Editing a minibinder against an IS200-like transposase domain

The surface this binder covers has two parts: a patch of beta sheet with an exposed strand edge, and a neighbouring helix that presents isoleucine and tyrosine side chains. It belongs to a transposase IS200-like domain-containing protein from the Parcubacteria group. All structures here are computer models, and every effect on binding is predicted from them rather than measured.

Target sequence: MTRTDIEAKEGLWYWYHNISECYYHIQITVKYRKSLLNPETEKLILMALSGFKERFAIDIHEVGFDKDHLHILCRFLPKYSGGQVIGMIKSITASHIFKFIPTIKKDLWGGEFWTDGYYIATTGGKGNKAVIEQYIRNQGRNKDISQLKLFNI

Starting binder, 86 residues: MSERVFLEEIDNQDDDGKPRTYRVYLDDRNRLIVTDASGAVTIQLIREEDGRLVIAEIRFNPDKITEAQARSLAGFISTVFGIPLR

In silico complex, binder last:
Amino acid sequence: MTRTDIEAKEGLWYWYHNISECYYHIQITVKYRKSLLNPETEKLILMALSGFKERFAIDIHEVGFDKDHLHILCRFLPKYSGGQVIGMIKSITASHIFKFIPTIKKDLWGGEFWTDGYYIATTGGKGNKAVIEQYIRNQGRNKDISQLKLFNI
Amino acid sequence: MSERVFLEEIDNQDDDGKPRTYRVYLDDRNRLIVTDASGAVTIQLIREEDGRLVIAEIRFNPDKITEAQARSLAGFISTVFGIPLR
Repeated sequence: MTRTDIEAKEGLWYWYHNISECYYHIQITVKYRKSLLNPETEKLILMALSGFKERFAIDIHEVGFDKDHLHILCRFLPKYSGGQVIGMIKSITASHIFKFIPTIKKDLWGGEFWTDGYYIATTGGKGNKAVIEQYIRNQGRNKDISQLKLFNI
Repeated sequence: MSERVFLEEIDNQDDDGKPRTYRVYLDDRNRLIVTDASGAVTIQLIREEDGRLVIAEIRFNPDKITEAQARSLAGFISTVFGIPLR
């Protein structure tokens, strides 16, 4: 075990521990909103993403597919920006798909699988659903709604 | 203007490469108000008979945001908050 391996291992532990409550939701969209997410392309995307933790310290927790969208829940080292991680996801998944299904480019003018755009948000790992449920539950009690504004977050 | 509770900030880049930040609020009529400097999307929540919250309706200003953009944003919010589209 080298000095670098020890430091990286310890740094990853502290990094992971320090951001363990900080999940990122990412969404990207297939170019031209083509219906190109199917069992075959989805499998290739999952294969392309499988090495991200070991290679890049990008921990892919969940992956979901919805028509023309890819949804990812992940954590990553602070040295990355959200845009950098999204760019890596787009590039590596698209390259992998084109490698194994080169004919798919017939449906893609200009050879891009994903659009340029994205959405990203941090939810602290649990999201805000519990806050929304509590707020809506308390709307029948107007006083409680005012108090929730004081204690929000 | 009704009372609102801030819930979340969403960063976005449109296909034109211009960055945007949306802020998500919950109002006193069970609506998620998703807004930036250009306009807003309003997402109506309802409670189903089994007690689940769902997204029932999406309203947007077509002069500010396209229908495709509004649907994508609502879909992302559905995922982030774990509240399914009806």

The binder's first strand pairs with the target backbone at Y118 and I120, while its helix lays F76 across the target sheet. Binder residues V5, L7, L26, N30 and F81 cover the target helix around I132, Y135 and I136. Each candidate is made from the best design so far, the incumbent, and compared with it.

R4Q, in the first strand, is predicted to leave binding about the same. Neither arginine nor glutamine makes a lasting contact with the target, so the charge here seems to matter little. The starting design remains the incumbent.

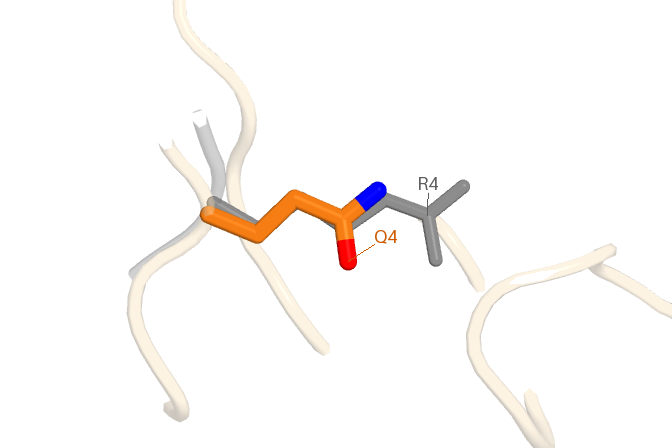
R4Q, with the old side chain gray and the new one orange; target residues, blue in close-ups, are too distant to appear here. These views use one predicted model apiece and draw its polar contacts as dashes; the text counts only contacts that most of the models share.

S72Y, in the binder helix, is predicted to impair binding severely. The small serine sits against target Y119, and with tyrosine the binder cannot be placed reliably. There is probably too little room for a ring. Serine stays.

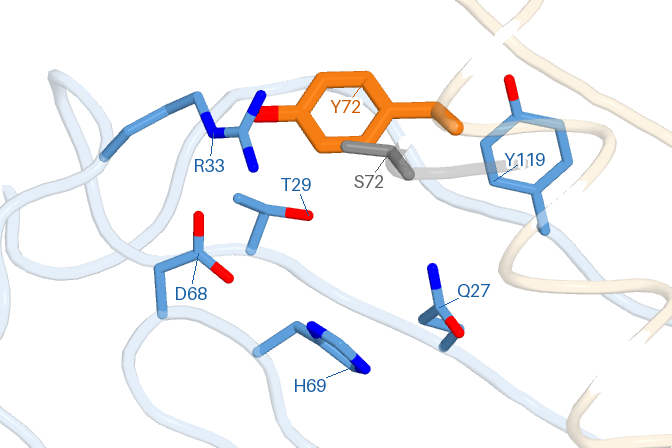
S72Y with target residues including Q27, H69 and Y119.

The candidate combining E3Y and I10A is expected to be a much weaker binder. Loop residue E3 only grazes target Y135, and I10 in the first strand lightly meets target Y119, I120 and A121. The edited binder has no dependable placement. Alanine may support the pairing strand less well, but these slight contacts do not single out either edit, and both are dropped.

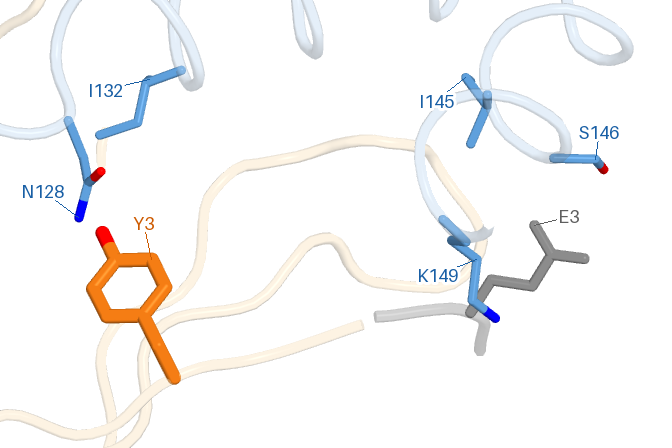
E3Y laid onto the earlier pose, with target residues including N128, I132 and I145.

Together, V80S and G82Y in the helix are predicted to impair binding greatly. V80 rests against target H25 and the G82 backbone hydrogen-bonds to target K129, but the candidate yields no convincing complex. Lost nonpolar surface at 80, added bulk at 82, or both could be responsible. Neither edit is kept.

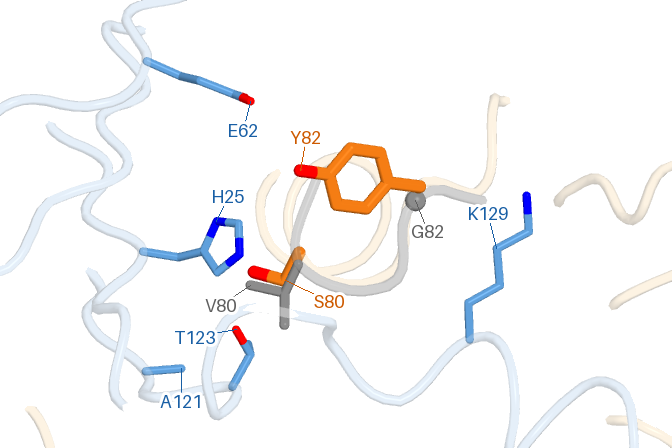
V80S and G82Y laid onto the earlier pose, with target residues including H25, E62 and K129.

V80I is predicted to improve binding. Isoleucine lies against target H25 just as valine does, keeping the branched, nonpolar character while adding a carbon. With no new partner, the likely gain is a fuller fit against the sheet. This candidate becomes the incumbent.

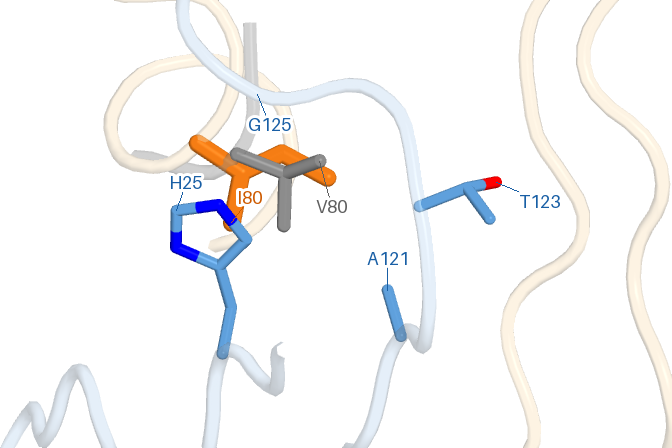
V80I with target H25, A121, T123 and G125.

D27E with G82N is expected to give a far weaker binder. D27, in the second strand, skims target Y135 and Q139, and G82 still offers its backbone to target K129. After the edits, no binding arrangement is trustworthy. Both side chains grow, but their effects cannot be separated, and the incumbent stands.

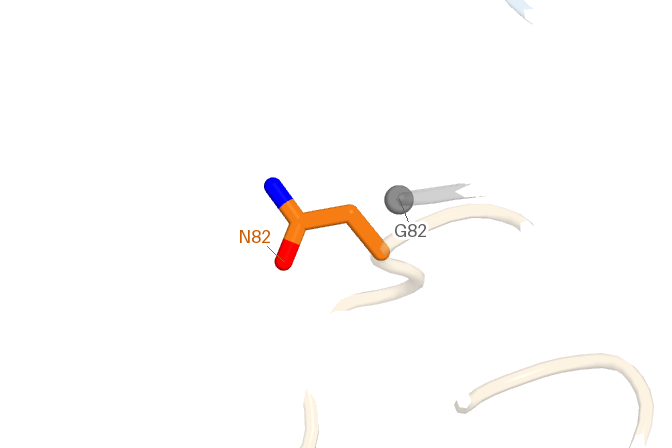
G82N laid onto the earlier pose, with no target residue near enough to draw.

L45A, in the fourth strand, is predicted to impair binding sharply. Leucine only brushes target I132, and alanine has no persistent contact. The binder also shifts, parting its V5, L26 and N30 from target Y135, I132 and I136, respectively. L45 plausibly braces the binder face that meets the target helix, and it is retained.

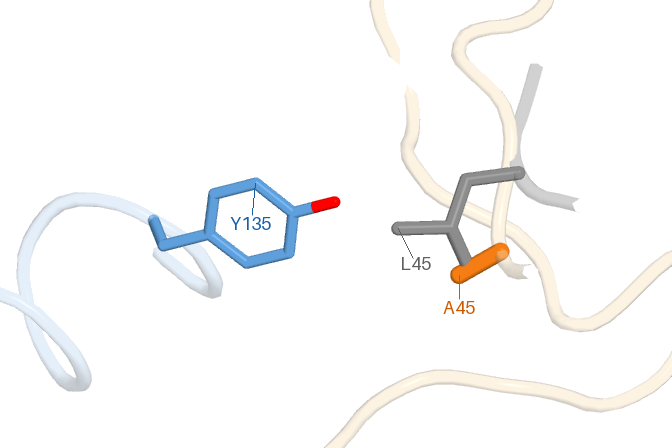
L45A near target Y135, with the old binder laid onto the new pose.

The E3L candidate is expected to be a weaker binder and is set aside. Glutamate and leucine at this loop position both make only glancing contact with target Y135, so the contacts do not explain the loss.

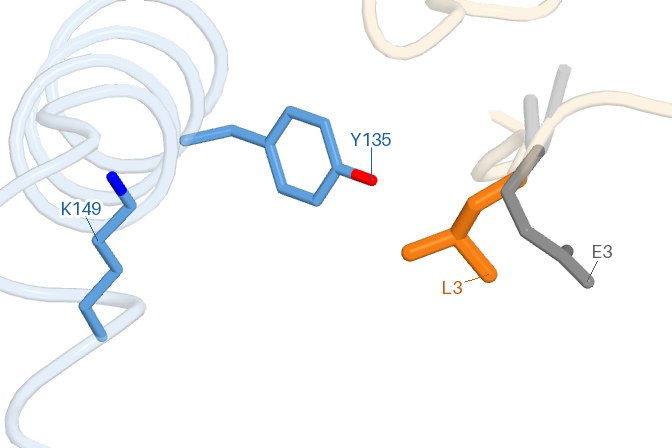
E3L with target Y135 and K149.

F76E is predicted to impair binding heavily. From the binder helix, phenylalanine spans target H25, Q27, Y119, I120 and A121, whereas the glutamate version finds no reliable seat. The edit removes a broad ring and would bury a charge, which probably costs too much in lost hydration. F76 stays.

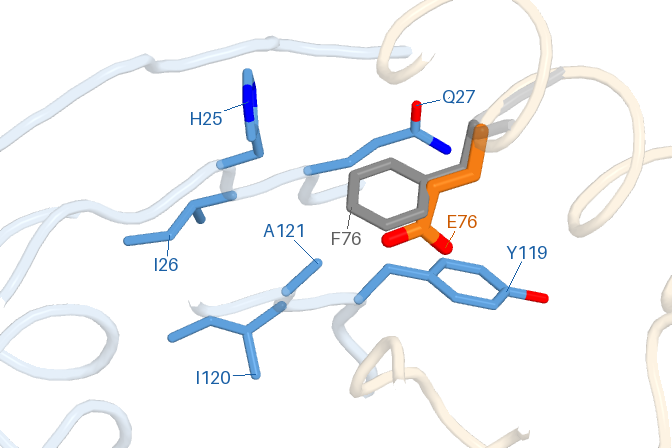
F76E laid onto the earlier pose, with target residues including H25, Q27, Y119 and A121.

With N30R in the third strand, the candidate is expected to be a much weaker binder. Asparagine lies against target I136 and hydrogen-bonds to target Q139, while arginine leaves the binder's position uncertain. A short, neutral amide seems to suit this spot better than a long, charged chain, and the edit is discarded.

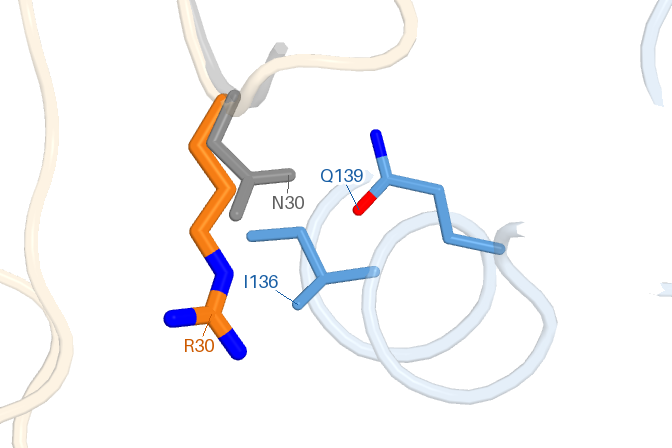
N30R laid onto the earlier pose, with target I136 and Q139.

E8M and G82S together are predicted to improve binding greatly. In the first strand, E8 rests on target A121, whereas methionine lightly touches target A121, T122 and T123. At 82, the backbone hydrogen bond to target K129 gives way to a faint contact. Elsewhere, the binder's D27 backbone gains a hydrogen bond to target Q139, and binder L26 leaves target I132. Removing a charge beside the target strand may help, but the contacts hardly account for so large a gain, and neither edit can be credited alone. Both join V80I in the new incumbent.

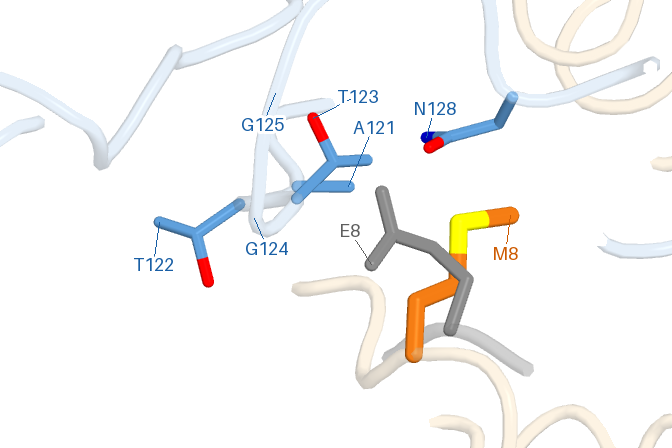
E8M with target residues including A121, T122 and T123.

D14L, in the loop after the first strand, is predicted to impair binding severely. Aspartate just reaches target G117, and leucine holds no stable contact. The binder shifts: its L7, L32 and R47 gain contacts on the target helix, but V5 leaves target Y135, and D15 and D27 lose hydrogen bonds to target G117 and Q139. Aspartate may help shape this loop, and it is kept.

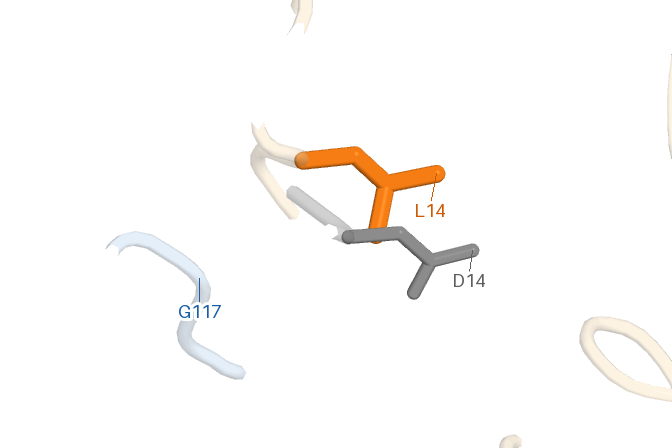
D14L beside target G117.

The D11P candidate is expected to be a far weaker binder. D11 pairs backbone to backbone with target I120, and with proline no credible complex emerges. Proline lacks an amide hydrogen and fits poorly within a strand, so it probably breaks the pairing. The incumbent is unchanged.

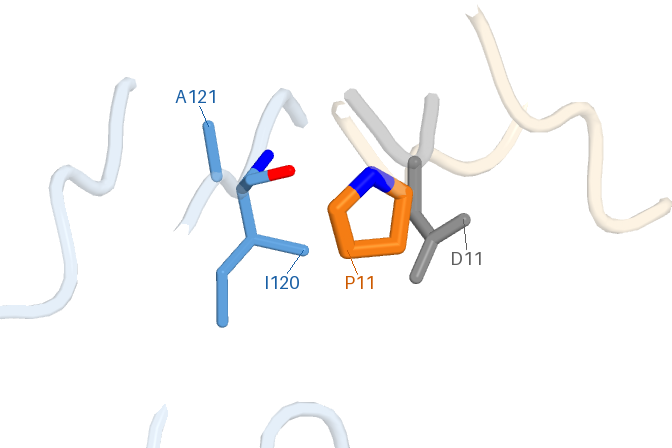
D11P laid onto the earlier pose, with target I120 and A121.

F76Y is predicted to impair binding. Tyrosine keeps the ring against target Q27, Y119 and A121 and adds hydrogen bonds to the backbone of target H25 and A121, but gives up close packing with H25 and I120. The binder moves, and its D15 and D27 lose their hydrogen bonds to the target. Accommodating the hydroxyl appears to cost more than it returns, so phenylalanine remains.

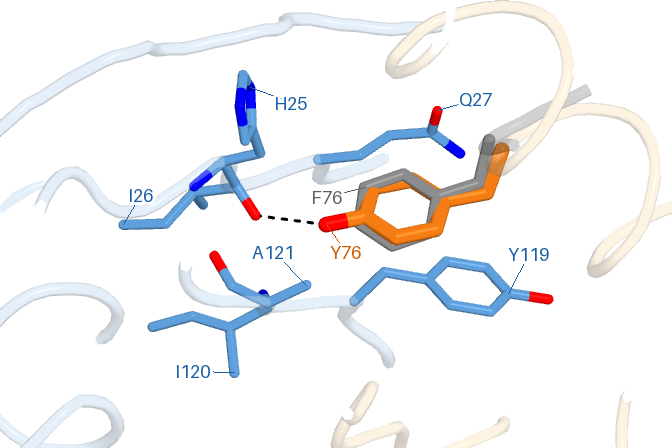
F76Y with target residues including H25, Q27, Y119 and A121.

Pairing E9R with N12F in the first strand is expected to make a weaker binder. Position 9 stays in marginal contact with target I120, A121 and T122. Phenylalanine at 12 still meets target Y119 but cannot make asparagine's hydrogen bond to the target Y118 backbone. The binder shifts, again losing the hydrogen bonds from its D15 and D27. The missing amide is a plausible cause, though the charge reversal at 9 may contribute. Both edits are dropped.

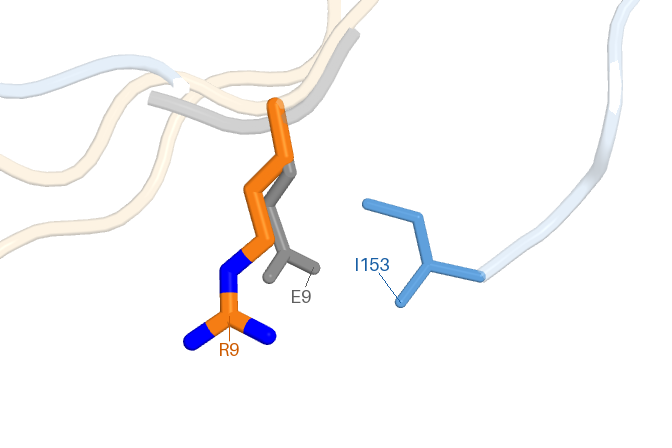
E9R with target I153.

L32A with F81H is predicted to impair binding. L32, in the third strand, grazes target I132, and alanine loses that touch. In the binder helix, F81 lies against target N128 and I132, while histidine meets target Y135 and Q139 in a different binding arrangement. Both edits reduce nonpolar surface, which may loosen the hold on the target helix. Neither is carried forward.

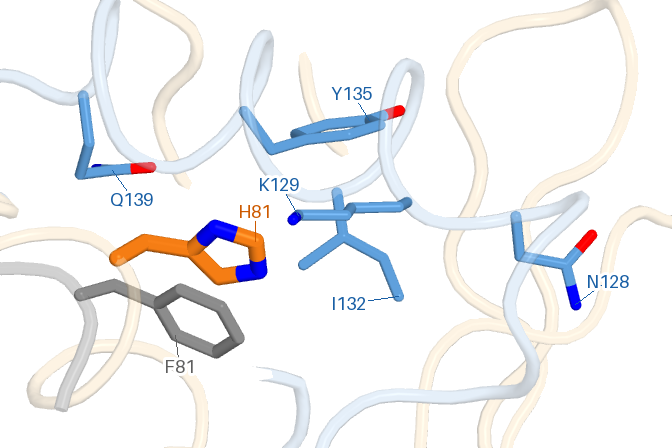
F81H with target residues including N128, I132, Y135 and Q139.

With Q13M in the first strand, the candidate is expected to be a stronger binder. Methionine preserves glutamine's backbone pairing and side-chain contact with target Y118, and also lies along target D116 and G117. The binder shifts, bringing its V5 and L7 onto target V131 and its N30 onto target Y135. V5 leaves that tyrosine, and binder D15 loses its hydrogen bonds to target T115 and G117. Broader packing seems to outweigh those losses, and this becomes the incumbent.

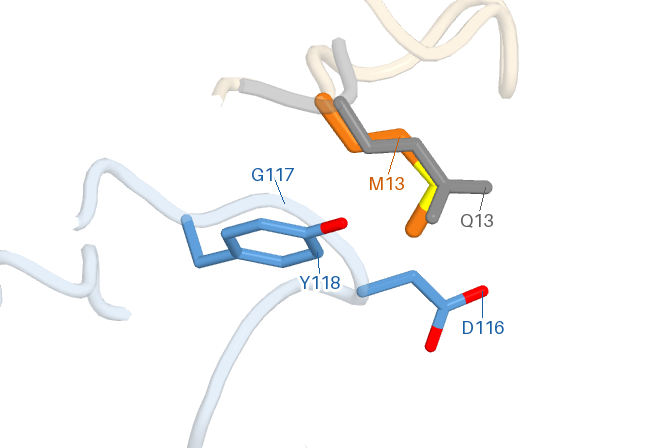
Q13M with target D116, G117 and Y118.

F76R is predicted to impair binding drastically. The phenylalanine now covers target H71 as well as H25, Q27, Y119, I120 and A121, and with arginine the binder has no well-defined position. As with glutamate, a charged chain appears to be a poor substitute for the ring. The edit is rejected.

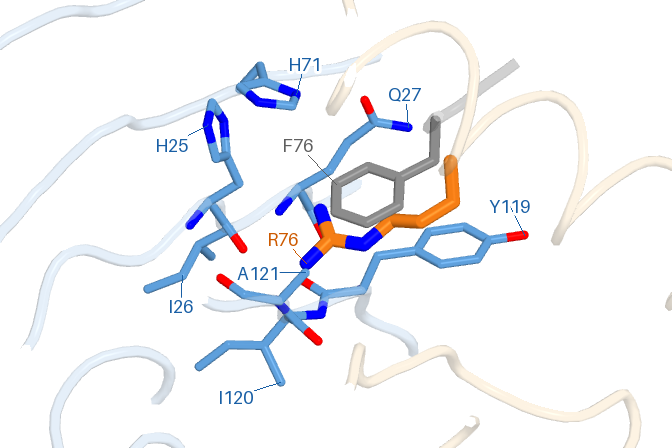
F76R laid onto the earlier pose, with target residues including H25, Q27, H71 and Y119.

The best design overall carries E8M, Q13M, V80I and G82S. It is expected to be a much stronger binder than the start, and its interface is modelled with confidence.

Final binder: MSERVFLMEIDNMDDDGKPRTYRVYLDDRNRLIVTDASGAVTIQLIREEDGRLVIAEIRFNPDKITEAQARSLAGFISTIFSIPLR

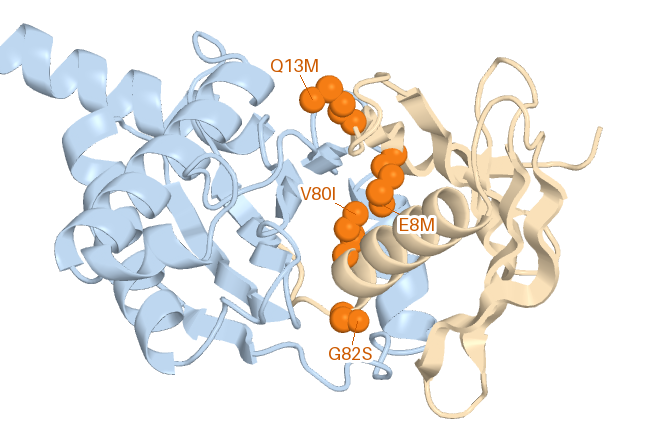
The final complex, with the target pale blue, the binder pale orange and side chains that differ from the start as orange spheres.

Along the target's strand edge, the predictions favor a binder strand whose positions 11 and 13 pair with the backbone of target I120 and Y118. Methionine at 13 extends the packing, and asparagine at 12 supplies a side-chain hydrogen bond. Over the target sheet, they favor a helix with a small residue at 72, phenylalanine at 76 and isoleucine at 80 against target H25. Methionine at 8 and serine at 82 are supported only as a pair.

On the target helix, the favored design covers V131, I132, Y135 and I136 mainly with nonpolar side chains, including binder V5, L7, L26, L32, F81 and L85, alongside the compact N30. The predictions argue against a charge or an added hydroxyl at binder position 76, proline at 11, tyrosine at 72 and arginine at 30. They also favor keeping binder E3, D14 and L45, which make little contact with the target yet are each predicted to serve binding better than the replacement tried alone.